Engineer: How can a small helical binder hold a site where leucines and methionines lie among charged side chains? It has to cover the greasy surface without stranding a charge. The target is a MADF domain-containing protein from Ditrysia, possibly just one domain of it.

Target: MAKEREAWTKTIDLIRELSYLWDKKHKEYFNRDMRQEAFKMLLQLFNEETGKNTTLADFKKKLENMRTTYGRELKKVNASKQTGSGSNDIYVPSVWYYRLFEFLEGTTEPCRPGTDTLDEVR

Starting 64-residue minibinder: SKRKELMKEFLKLMIRHLEKEIVEIIEKLENNPDGDPKVRKEREKKLKKLMAFYIKAKEELENL

Analyst: Binder helix 1 lies across the target's L14, L18 and M41, while helix 2 reaches its M34. Every structure and outcome here is a model's prediction, with nothing measured in a lab.

Engineer: What does F to L at position 10 do? The binder's F10 rests on the target's L14, L18, M41 and L42.

Analyst: The model finds binding far less likely and cannot place the variant reliably. Leucine is probably too small to span that hydrophobic patch.

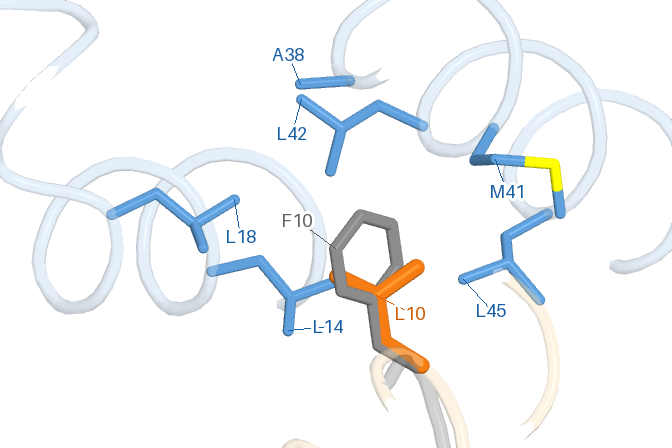
F to L at position 10, overlaid on the baseline pose near target L14, L18 and M41, with the old side chain gray, the new one orange and target residues blue. The close-ups each come from a single predicted structure, whose polar contacts are dashed; the discussion ignores those that don't recur across predictions.

Engineer: And E to R at position 9, where the glutamate has no steady partner?

Analyst: This is more likely to bind, by the model, and becomes the baseline. Arginine lies against the target's L45 and forms salt bridges with its E48 and E49. Reversing the charge apparently suits this acidic edge.

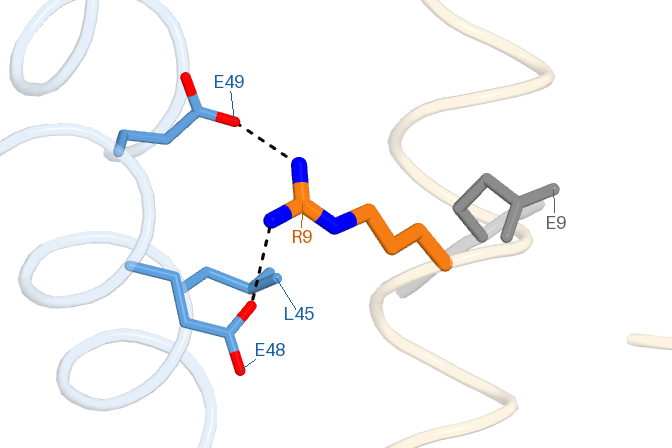
E to R at position 9, with target L45, E48 and E49.

Engineer: In helix 2, K56 touches the target's M34 and sits near its like-charged K27. What about K to F at position 56?

Analyst: Predicted binding becomes less likely. The ring reaches the target's Y20 but gives up M34, perhaps a poor trade.

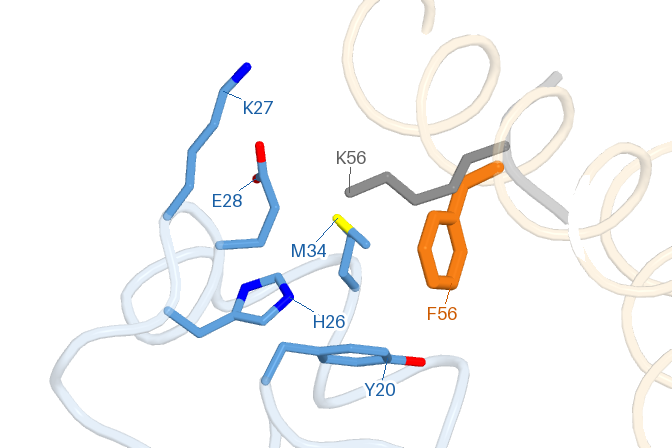
K to F at position 56, with target Y20, K27 and M34.

Engineer: Take L to Y at position 11, F to I at position 53 and E to A at position 62. Only F53 has steady contacts, with the target's M34 and E37.

Analyst: The model rates the combination more likely to bind, so all three carry forward. Y11 meets the target's L18, I53 covers its D33 and M34, and A62 stays clear. The binder's K56 also gains the target's E28. Broader coverage may help, but no single substitution can take the credit.

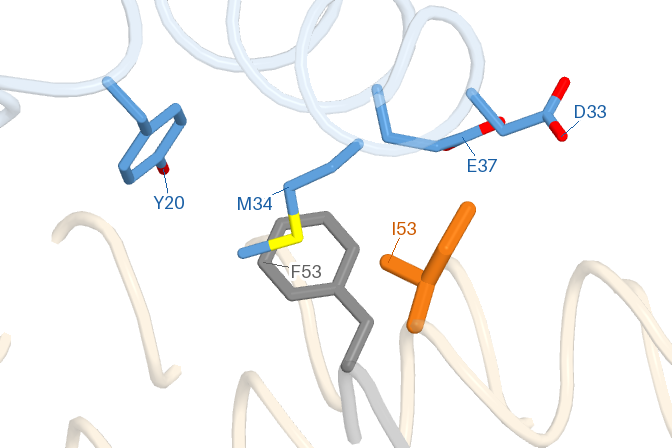
F to I at position 53, with target D33, M34 and E37.

Engineer: What about R to K at position 3, F to W at position 10 and K to R at position 56? R3 pairs with the target's E17, F10 covers the hydrophobic patch, and K56 touches the target's E28 and M34.

Analyst: Together they are less likely to bind, by the model. K3 and W10 keep those partners. R56 still pairs with E28, but leaves M34 and nears the target's positive K27. The binder's L6, Y11 and L13 lose contacts too, so the cause is unclear.

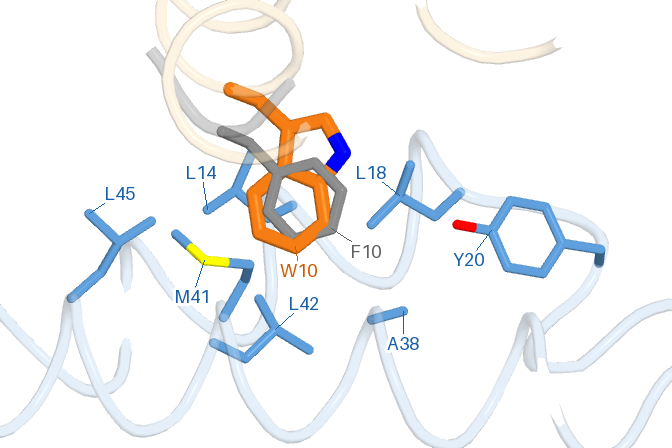
F to W at position 10, with target L14, L18, M41 and L42.

Engineer: Consider R to N at position 3, H to K at position 17 and I to Y at position 53. The old residues touch the target's E17, its M41, and its D33 and M34, respectively.

Analyst: The predicted chance of binding falls sharply. N3 only grazes the target. K17 pairs with the target's E37 but approaches its K40, and Y53 hydrogen-bonds to its N31. These polar gains may not repay the lost salt bridge and weaker packing along helix 1.

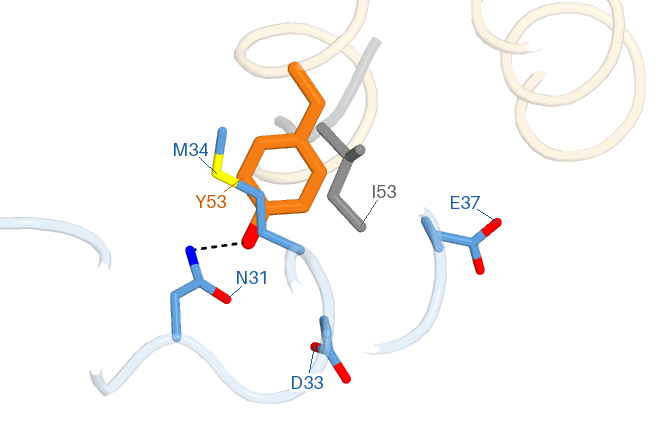
I to Y at position 53, with target N31, D33 and M34.

Engineer: How does H to Q at position 17 fare alone? The histidine leans on the target's M41.

Analyst: It is less likely to bind, the model says. Glutamine merely brushes the target's Q44, and the binder's L6, M7 and F10 shed contacts. The compact ring may help seat the helix.

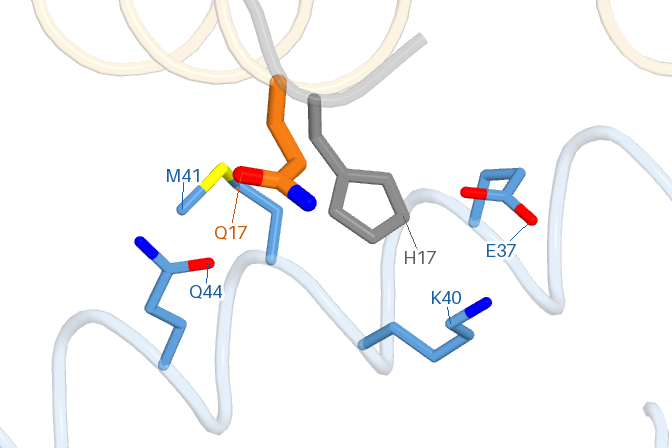
H to Q at position 17, with target M41 and Q44.

Engineer: Suppose we combine R to N at position 3, L to Y at position 13 and H to W at position 17. R3 pairs with the target's E17, L13 lies on its M41, Q44 and L45, and H17 shares M41.

Analyst: By the model, binding is much less likely. N3 hydrogen-bonds to E17 and both new rings reach M41, but the binder's L6, M7 and M14 lose contacts. The added bulk may lift the helix, though the lost charge could matter too.

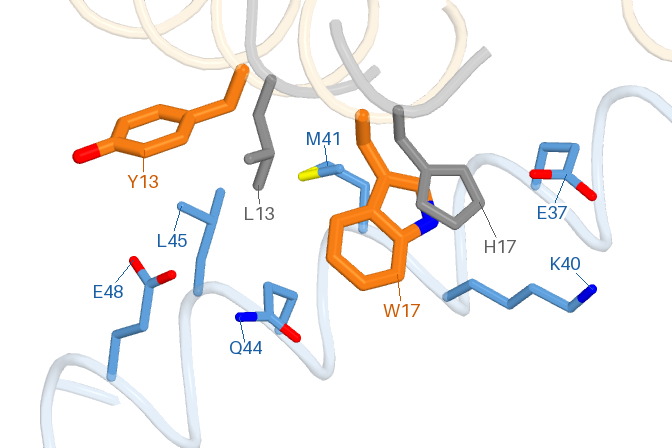
L to Y at position 13 and H to W at position 17, with target M41, Q44 and L45.

Engineer: The binder's L6 touches the target's K10 and L14. What happens with L to I at position 6?

Analyst: The model makes it less likely to bind. Isoleucine keeps L14 but misses K10, and the binder's E21 loses its salt bridge to the target's K40. Branching nearer the backbone probably alters the fit.

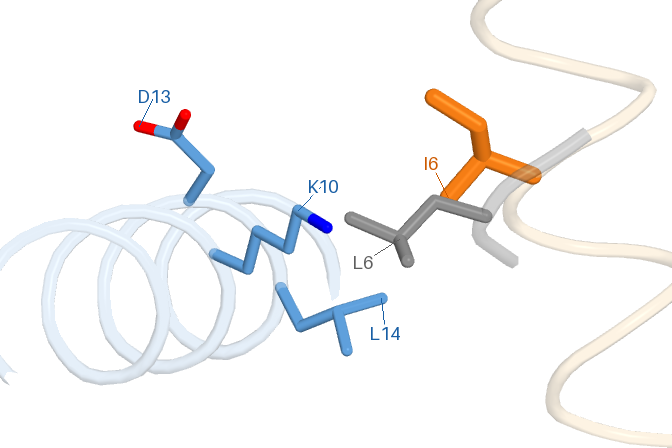
L to I at position 6, with target K10 and L14.

Engineer: And L to W at position 13, replacing the leucine on the target's M41, Q44 and L45?

Analyst: That is far less likely to bind, by the model. Tryptophan keeps those partners and adds the target's E48, but the binder's M7 leaves target L14 and its M14 leaves target A38. The large ring seems to prop its neighbors away.

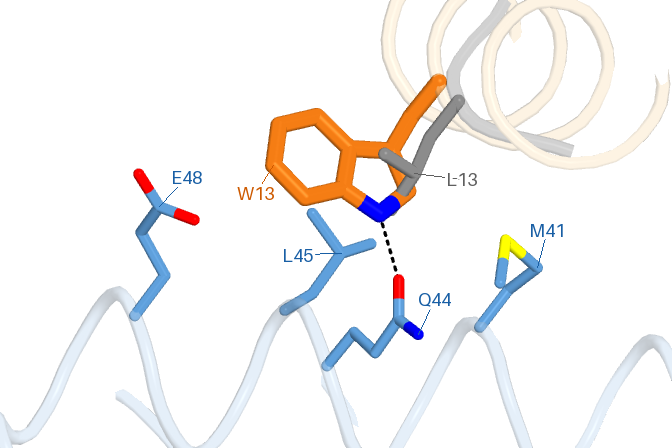
L to W at position 13, with target M41, Q44, L45 and E48.

Engineer: What does L to Y at position 13 do by itself, from the same leucine contacts?

Analyst: Binding is predicted to be less likely. Tyrosine adds hydrogen bonds to the target's Q44 and E48, yet the binder's M7 and M14 suffer the same losses. Local gains apparently fail to cover that cost.

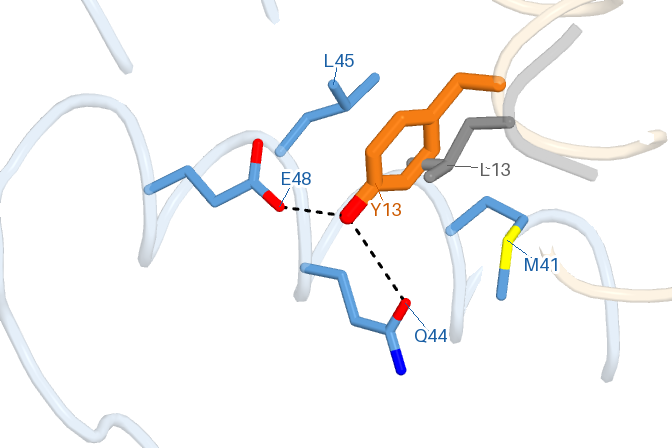
L to Y at position 13, with target M41, Q44, L45 and E48.

Engineer: And L to H at position 13, on that same surface?

Analyst: This too is less likely to bind in the model. Histidine retains only the target's L45, and the binder's L6 and M7 lose contacts. Bulk alone cannot explain this position, which seems to prefer leucine's nonpolar shape.

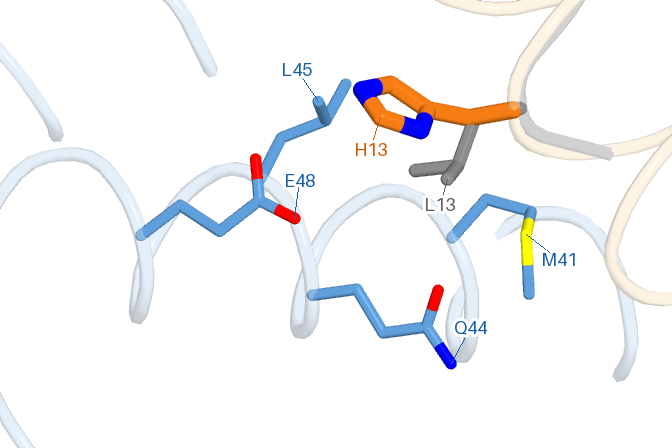
L to H at position 13, with target M41, Q44 and L45.

Engineer: The baseline's F10 spans the target's L14, L18, A38, M41, L42 and L45. What about F to R at position 10?

Analyst: The model judges binding far less likely and settles on no dependable arrangement. Burying a charge among those nonpolar side chains is presumably costly.

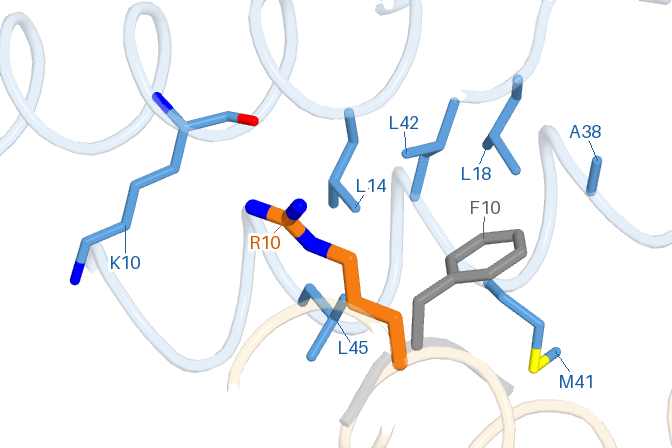
F to R at position 10, overlaid on the baseline pose near target L14, L18 and M41.

Engineer: Take R to Q at position 9, F to R at position 10 and K to T at position 56. In this baseline R9 just grazes the target's L45, F10 fills the patch, and K56 meets the target's E28 and M34.

Analyst: It is much less likely to bind, by the model, with no trustworthy placement. Arginine at position 10 does that alone, so this step says little about the other two.

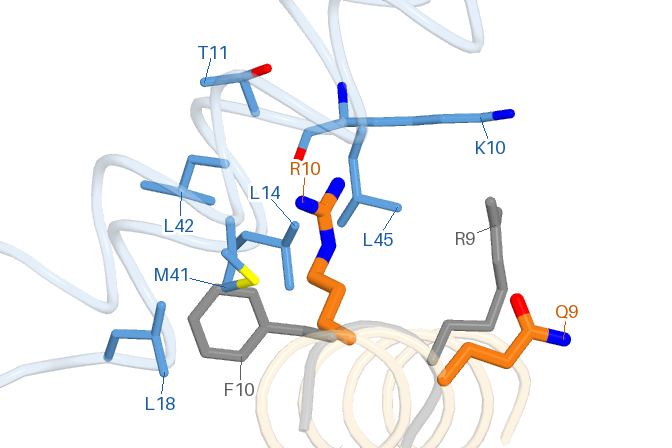
F to R at position 10 and R to Q at position 9, overlaid on the baseline pose near target L14, M41 and L45.

Engineer: What does K to F at position 56 do on this baseline, where the lysine pairs with the target's E28 and touches its M34?

Analyst: Here the model finds it more likely to bind, and it joins the baseline. The ring now contacts both Y20 and M34 on the target. Replacing the binder's F53 with isoleucine may have made room, although positions 11 and 62 also differ from the earlier background.

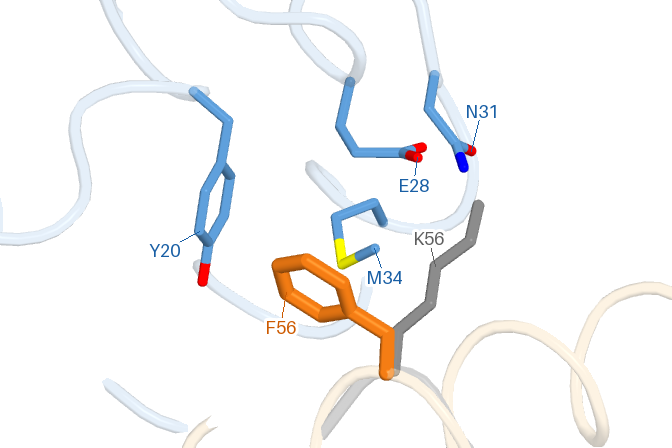
K to F at position 56, with target Y20, E28 and M34.

Engineer: How about R to M at position 3, L to A at position 18 and E to V at position 30? R3 pairs with the target's D13 and E17, the binder's L18 touches target E37, and E30 has no steady partner.

Analyst: By the model, it is about as likely to bind, so the baseline stands. M3 lies against the target's D13, L14 and E17, while A18 and V30 make no lasting contact. Packing may be offsetting the lost salt bridges.

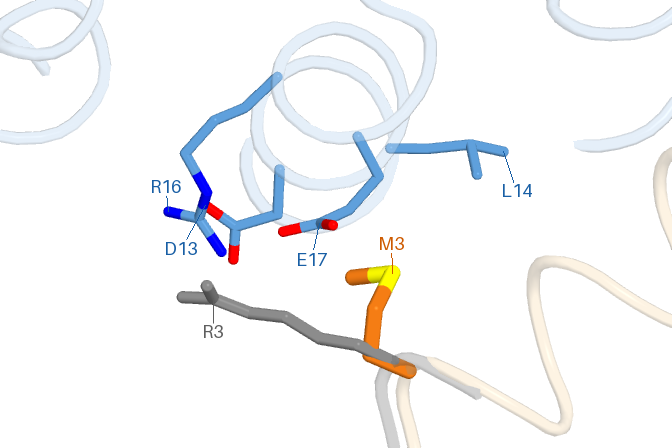
R to M at position 3, with target D13, L14 and E17.

Engineer: Consider K to A at position 49, A to D at position 52 and A to S at position 57. K49 forms a salt bridge with the target's D33, and neither alanine makes steady contact.

Analyst: The set is more likely to bind, by the model, and carries forward. A49 still touches D33, while D52 and S57 stay off the target. The binder's I53 gains the target's E37 as the binder's L18 loses it. These contacts do not clearly explain the improvement.

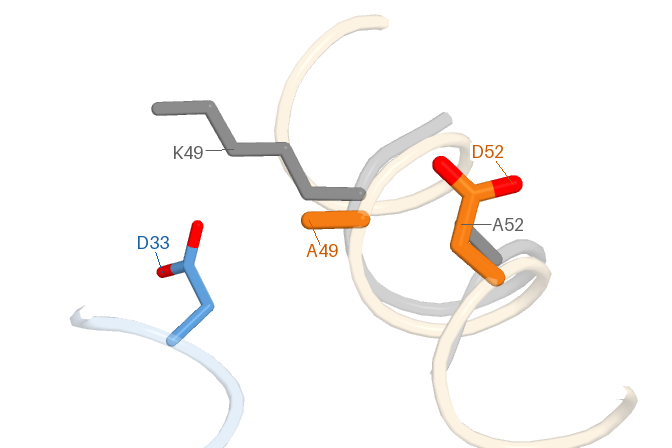
K to A at position 49 and A to D at position 52, with target D33.

Engineer: What about F to I at position 10, H to Q at position 17 and A to V at position 49? F10 fills the patch, H17 touches the target's M41 and hydrogen-bonds to its E37, and A49 meets its D33.

Analyst: Binding becomes far less likely in the model, which cannot position the binder with confidence. Losing the ring at position 10 is a plausible cause, but glutamine at position 17 is also unfavorable alone.

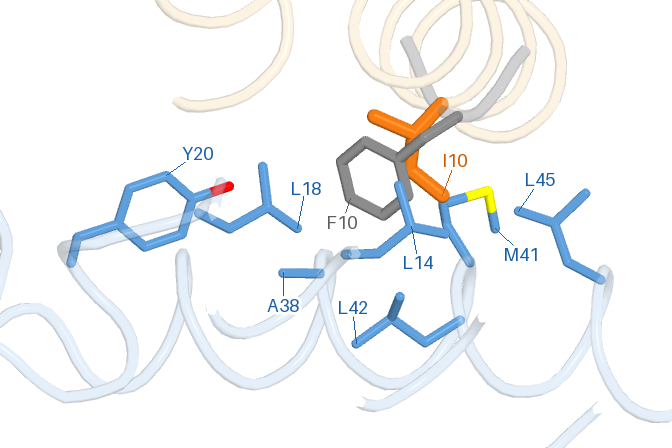
F to I at position 10, overlaid on the baseline pose near target L14, L18 and M41.

Engineer: And F to Y at position 10, L to F at position 13 and I to V at position 53? F10 covers the patch, L13 the target's M41, Q44 and L45, and I53 its D33, M34 and E37.

Analyst: The model considers this less likely to bind. On the target, Y10 loses A38 and L45, F13 loses Q44, and V53 keeps only M34. The binder's R9 also drops its salt bridge to target E49. The fit looks looser, with no single substitution clearly responsible.

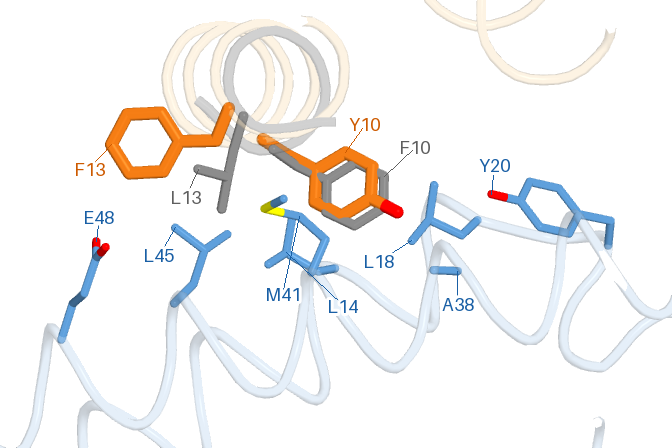
F to Y at position 10 and L to F at position 13, with target A38, M41 and L45.

Engineer: Which design comes out best?

Analyst: The baseline carrying R9, Y11, A49, D52, I53, F56, S57 and A62. By the model, it is far more likely to bind than the start, and its predicted interface is confident.

Its sequence: SKRKELMKRFYKLMIRHLEKEIVEIIEKLENNPDGDPKVRKEREKKLKALMDIYIFSKEELANL

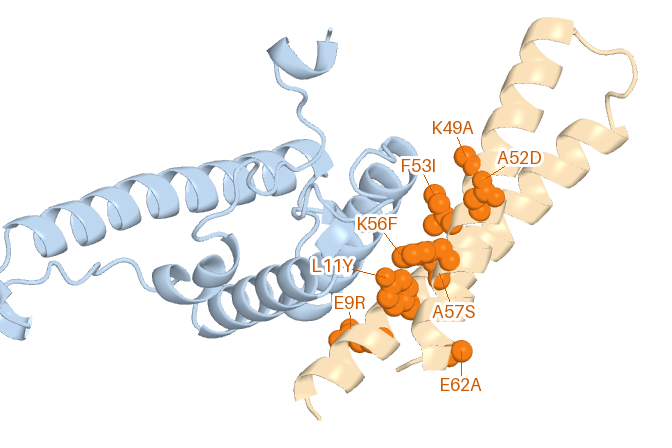
The final complex, with the target pale blue, the binder pale orange and side chains that differ from the start as orange spheres.

Engineer: So what does this target want from a binder?

Analyst: The predictions favor phenylalanine at binder position 10, spanning the target's hydrophobic patch and supported by the binder's L6, M7, Y11 and M14. They favor leucine at 13 and histidine at 17 against the target's M41, and arginine at 9 facing its E48 and E49. On helix 2, they favor phenylalanine at 56 against the target's Y20 and M34, in a background with isoleucine at 53. They disfavor a smaller or charged side chain at 10, rings at 13, and new contacts that come at the expense of packing along helix 1.